Q: What is the starting design, and how does it sit on its target?

A: It is a nanobody directed at a YCII-related domain-containing protein from a Verrucomicrobiota bacterium, possibly just one domain of that protein. All structures and binding effects here are computed predictions, not experimental measurements.

Target: MYVLRLVPRLYSDSNWTKEDETVLERHFARFQEATKSGQLILAGRTKEPGDKTFGIAIFEAPDETAARAFMQADPAVAGGLMTAELHPFAVALERKNP

Starting nanobody: QVQLQESGGGLVQAGGSLRLSCTYSGQGFRTRIVGWFRQAPGKERETVATIDLLIGDTQYADAVKGRFTISRDNAKDTVYLEMNSLKPEDTAVYYCASRRFVYDWGKDANWGQGTQVTVSS

Numbering runs sequentially along each chain, without an antibody scheme. The nanobody's CDR1 lies along a target loop and the helix after it. CDR2 brings hydrophobic side chains to that helix and acids to the target's R45 and K47. In CDR3, arginines meet the target's D13 and E21, while F101 rests on its L6 and G50.

Q: Trial 1 changes the nanobody's R to Y at position 30 and Y to L at 103. What happens?

A: R30, in CDR1, hydrogen-bonds to the backbone of the target's D13, S14 and W16; Y103, in CDR3, lies against its P49. The variant is predicted to bind far more weakly and cannot be placed reliably. Losing arginine's hydrogen bonds may contribute, though the changes are not separated.

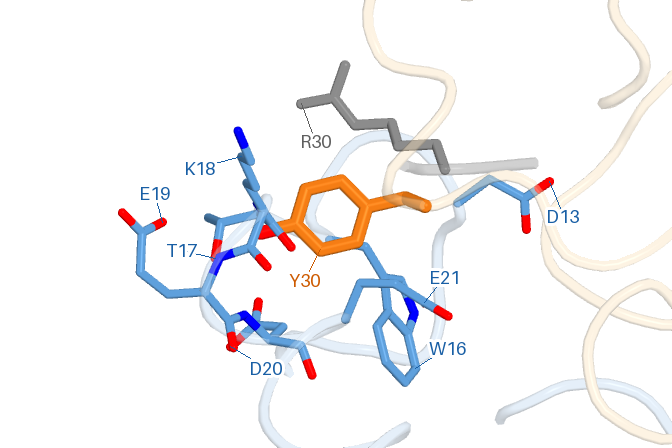
R to Y at 30, overlaid on the earlier pose near D13, W16 and E21, with the old side chain gray, the new orange and target residues blue. The close-ups each come from a single predicted structure, whose polar contacts are dashed; only those that persist from model to model count as bonds in the text.

Q: What about D to E at position 52 with L to I at 54?

A: In CDR2, D52 forms a salt bridge with the target's R45, and L54 contacts its helix residues L24 and F28. The pair is expected to reduce affinity sharply, with no dependable pose. Charge and hydrophobicity are preserved, so length or branching may matter.

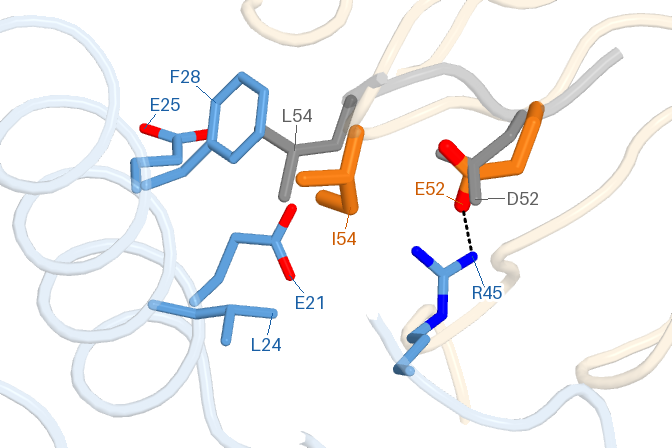
D to E at 52 and L to I at 54, with target L24, F28 and R45.

Q: And R to M at position 30 alone?

A: This replaces the arginine that bonds to the target's loop backbone. Binding is predicted to be much weaker, and the placement is uncertain. Methionine is long and flexible too, but its side chain cannot donate hydrogen bonds, a likely explanation.

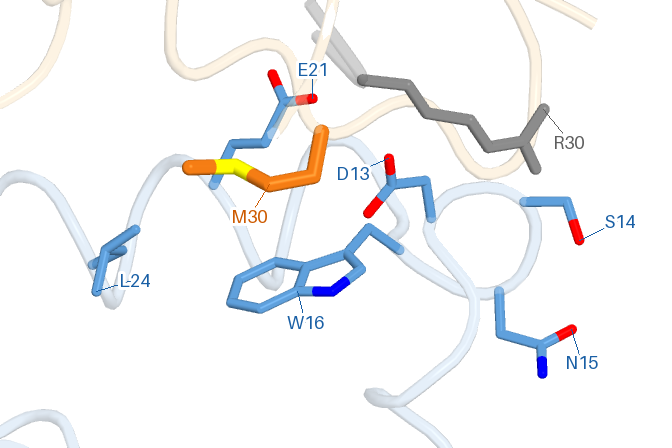
R to M at 30, near target D13, S14 and W16.

Q: Trial 4 makes Y to E at position 103 and D to N at 108. How does it fare?

A: Y103 touches the target's P49, while D108, also in CDR3, only grazes its D13. These changes are expected to reduce affinity. No trustworthy complex emerges, so the cause is unclear.

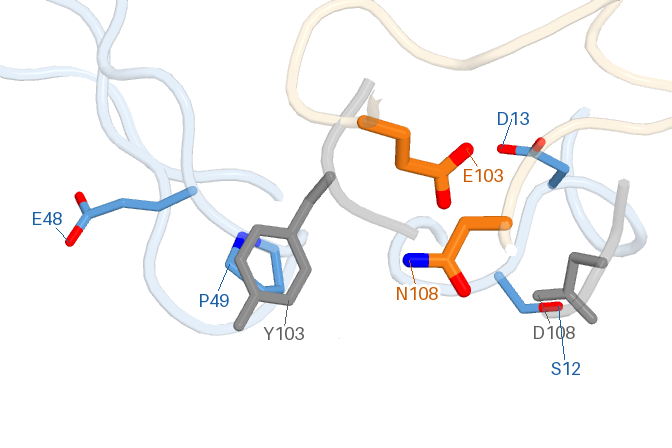
Y to E at 103 and D to N at 108, with target D13, E48 and P49.

Q: What does R to S at position 100 do?

A: R100, in CDR3, lies against the target's D13 and W16, hydrogen-bonds to D13 through its own backbone, and forms a salt bridge with E21. A large loss of affinity is predicted, with no settled pose. Serine probably lacks both the reach and the charge for this acidic site.

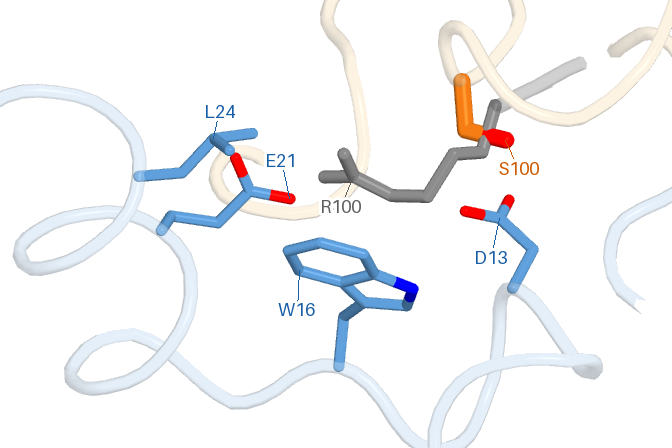
R to S at 100, near target D13, W16 and E21.

Q: And R to L at position 30?

A: Again the arginine's partner is the target's backbone at D13, S14 and W16. Leucine is expected to reduce affinity greatly and yields no reliable arrangement. Together with methionine, it suggests that the starting pose needs hydrogen-bond donors here.

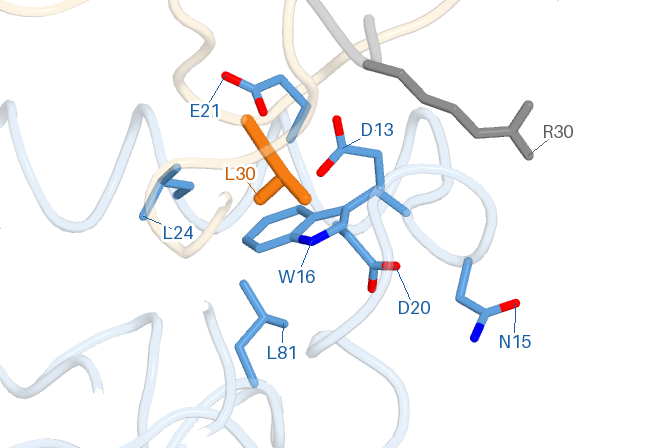
R to L at 30, overlaid on the earlier pose near target D13, N15 and W16.

Q: Trial 7 pairs L to Y at position 54 with Y to E at 103. What follows?

A: L54 sits on the target's L24 and F28, and Y103 on its P49. The variant is predicted to bind much more weakly, its position unresolved. Tyrosine may fit the helix patch poorly, but the glutamate could also contribute.

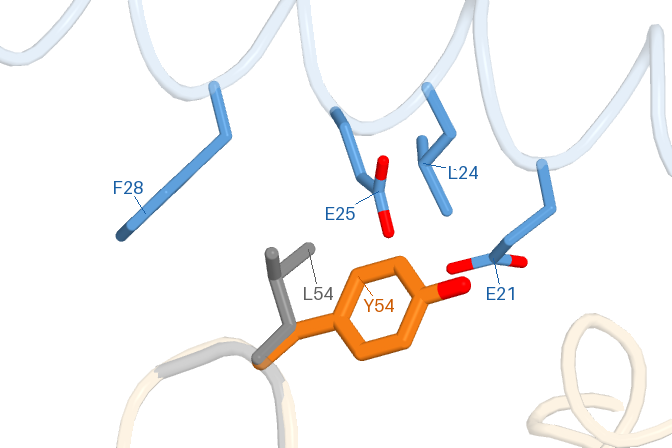
L to Y at 54, overlaid on the earlier pose beside target L24 and F28.

Q: What about L to V at position 54 by itself?

A: This isolates the leucine contacting the target's L24 and F28. It is expected to reduce affinity steeply, and no convincing pose appears. Valine is shorter and branches nearer the backbone, so the patch seems to need leucine's shape as well as its hydrophobicity.

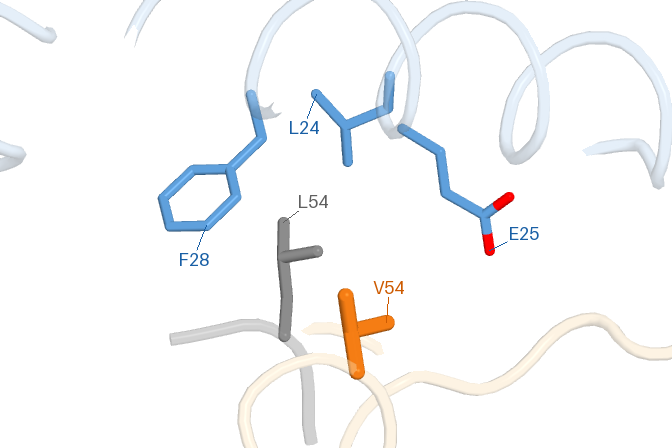
L to V at 54, with target L24, E25 and F28.

Q: And F to W at position 29 with L to R at 54?

A: F29, in CDR1, spans the target's W16, T17, K18 and E21; L54 covers its L24 and F28. Far weaker binding is predicted, without a credible placement. A charge should suit that hydrophobic patch poorly, though tryptophan's share is unknown. The starting design remains the running best.

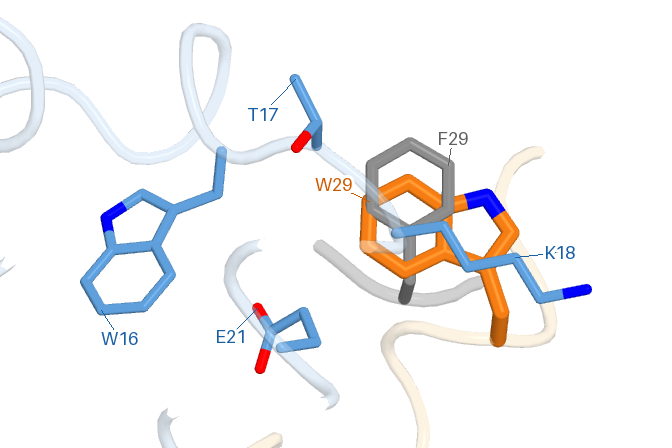
F to W at 29, near target W16, T17, K18 and E21.

Q: Trial 10 changes F to S at position 29 and V to F at 102. What is the result?

A: F29 has those same partners, and V102, in CDR3, touches the target's K47. The pair is expected to enhance affinity and becomes the running best. S29 makes no lasting contact, F102 touches K47, and the pose shifts. The nanobody's R30 lets go of the S14 and W16 backbone, while its Q27 reaches K18 and its T31 hydrogen-bonds to E21 and touches L24. The new seating may explain the gain, but neither change can be credited alone.

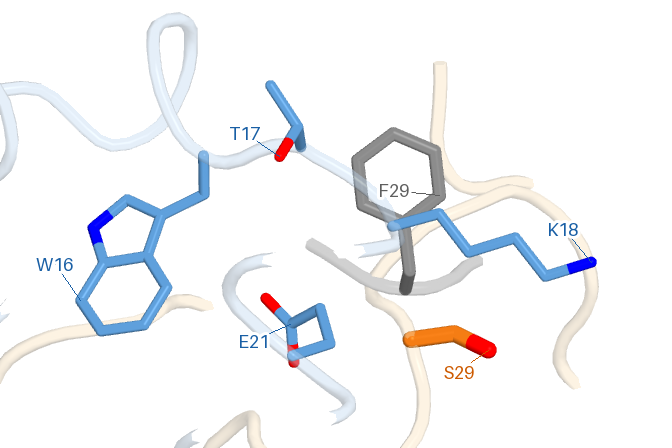
F to S at 29, with target W16, T17, K18 and E21.

Q: On that design, what does R to E at position 100 do?

A: R100 now forms salt bridges with both D13 and E21 of the target and rests on W16. The variant is predicted to bind far more weakly and has no dependable pose. An acid between two acids is probably repelled.

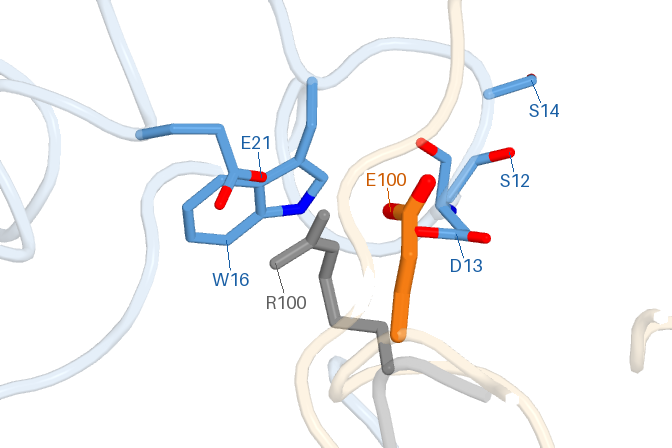
R to E at 100, overlaid on the earlier pose near target D13, W16 and E21.

Q: What about F to L at position 102 with Y to A at 103?

A: F102 contacts the target's K47, and Y103 its E48 and P49. Weaker binding is predicted. The pose moves, bringing L102 to L6 and G50, and A103 to D13. The nanobody's F101 trades P49 and G50 for W16, and its R32 loses a salt bridge with D13, losses that may outweigh the new contacts.

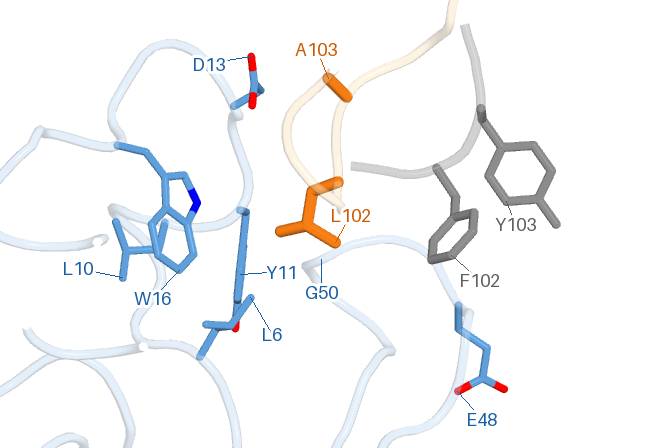
F to L at 102 and Y to A at 103, with the old binder overlaid on the new pose near target L6, D13 and G50.

Q: Trial 13 makes R to K at position 30 and D to Y at 57. How does it fare?

A: R30 now only brushes the target's E25, while D57, in CDR2, forms a salt bridge with its K47. The combination is expected to reduce affinity greatly. K30 still brushes E25, but Y57 hardly reaches K47. The lost charge pair is the likelier cause, though it is not isolated.

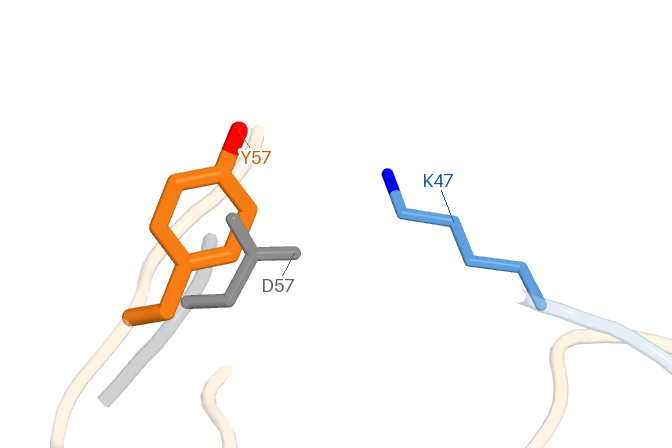
D to Y at 57, beside target K47.

Q: And Y to S at position 103 alone?

A: Y103 lies against the target's E48 and P49. With serine, the nanobody is predicted to bind more tightly, making this the running best. S103 has no consistent contact, but F101 moves from the target's P49 and G50 to R45 and T53, and F102 from K47 to L6. Removing the tyrosine may let these rings settle better. Other replacements here came with second changes, so whether serine is special is unknown.

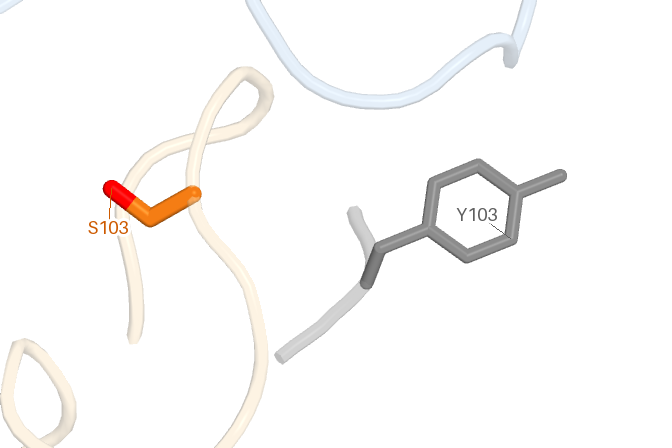
Y to S at 103, with the old binder overlaid on the new pose and no target residue close enough to draw.

Q: What comes of L to P at position 54 with I to V at 55?

A: L54 contacts the target's L24 and F28, and I55 also touches F28. The changes are expected to reduce affinity. Both new residues keep F28, and P54's backbone hydrogen-bonds to the target's Q32, but position 54 loses L24. The nanobody's Q27, T31 and R32 also lose polar contacts, so the smaller side chains may unsettle CDR1.

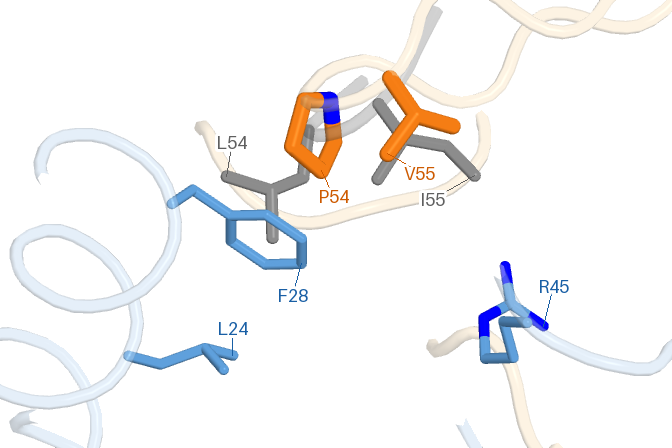
L to P at 54 and I to V at 55, with target L24, F28 and R45.

Q: And Q to V at position 27 with I to K at 55?

A: Q27, in CDR1, hydrogen-bonds to the target's W16 backbone and touches K18; I55 rests on its F28. Much weaker binding is predicted, with the placement in doubt. Valine cannot make that side-chain bond, and lysine brings charge to a hydrophobic patch; either could be responsible.

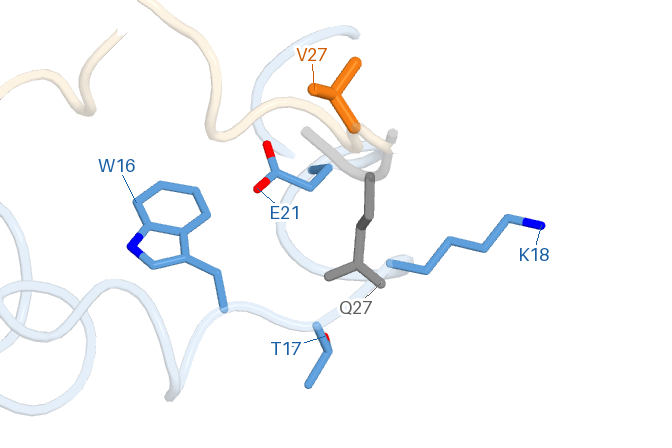
Q to V at 27, overlaid on the earlier pose near target W16, T17 and K18.

Q: Trial 17 changes G to P at position 28 and R to Y at 100. What happens?

A: The nanobody's G28 skims the target's E21, and R100 bridges its D13 and E21. Affinity is expected to fall sharply. P28 holds no contact, while Y100 lies against D13, W16 and E21 without salt bridges. CDR1's Q27 and T31 lose hydrogen bonds. The missing charge fits the other results at 100, though proline may also distort CDR1.

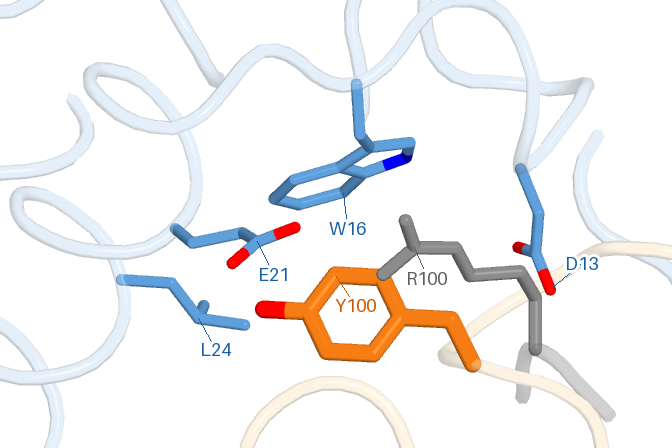
R to Y at 100, with target D13, W16 and E21.

Q: What about I to L at position 55 with F to Y at 101?

A: I55 touches the target's F28, and F101 its L6, R45 and T53. The variant is predicted to bind far more weakly. In a shifted pose, L55 touches the target's F28 and Q32, while Y101 moves to F28 and bonds through its backbone to R45. The nanobody's Q27, T31 and R32 lose polar contacts. The added hydroxyl may not suit F101's site, but this is not isolated.

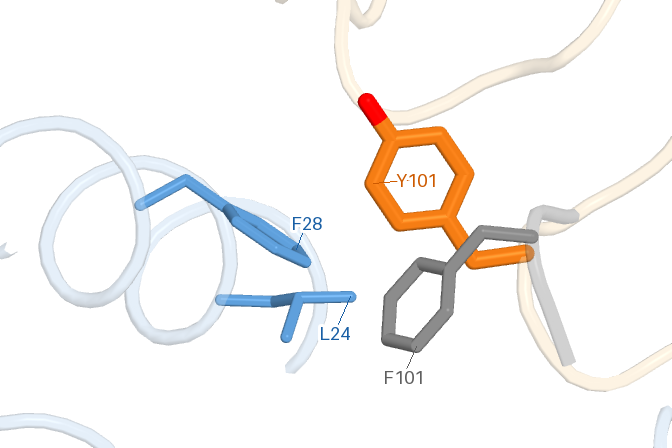
F to Y at 101, with the old binder overlaid on the new pose near target L24 and F28.

Q: And S to F at position 29 with V to L at 34?

A: Neither CDR1 residue keeps contact with the target. The pair is expected to enhance affinity and becomes the running best. F29 and L34 make no lasting contact either, but the nanobody's Q27 gains hydrogen bonds to the target's T17 backbone and E21, while T31 leaves E25. The effect is presumably indirect, perhaps through the loop's shape.

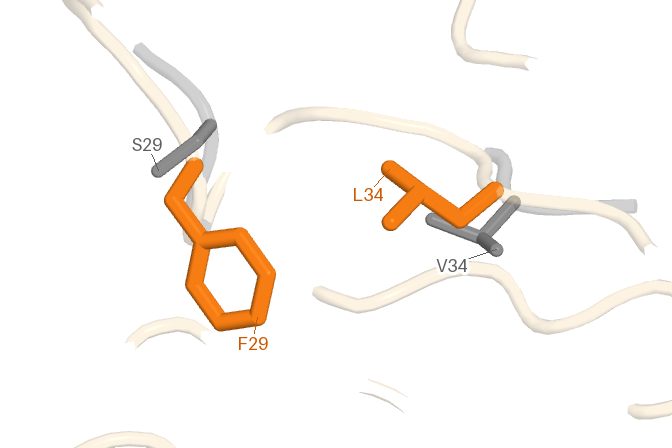
S to F at 29 and V to L at 34, with no target residue close enough to draw.

Q: Which design is best overall?

A: That one, which is predicted to bind far more tightly than the start, with a confidently modelled interface. Position 29 is back to F, leaving V to L at 34, V to F at 102 and Y to S at 103.

Final nanobody: QVQLQESGGGLVQAGGSLRLSCTYSGQGFRTRILGWFRQAPGKERETVATIDLLIGDTQYADAVKGRFTISRDNAKDTVYLEMNSLKPEDTAVYYCASRRFFSDWGKDANWGQGTQVTVSS

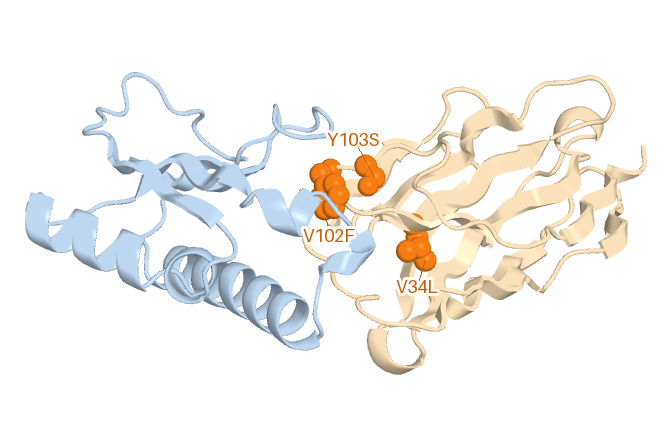
The whole final complex, target pale blue and nanobody pale orange, with side chains that differ from the start as orange spheres.

Q: What does this target want from a binder?

A: The predictions favor complementary charges: the nanobody's R100 between the target's D13 and E21, its R32 at D13, and its D52 and D57 opposite R45 and K47. They favor well-fitted hydrophobic side chains, with L54 and I55 on the helix around the target's F28, F101 on L6, R45 and T53, and F102 on L6, L10, Y11 and W16. Polar Q27 and T31 hydrogen-bond to the target's E21, with Q27 also holding the neighboring loop backbone. At 103, serine is preferred to tyrosine.

They disfavor removing or reversing the charge at 100, reshaping leucine 54 and, in the starting pose, putting hydrophobic residues at 30. Paired changes also caution against charge at 54 or 55 and against losing the acid at 57.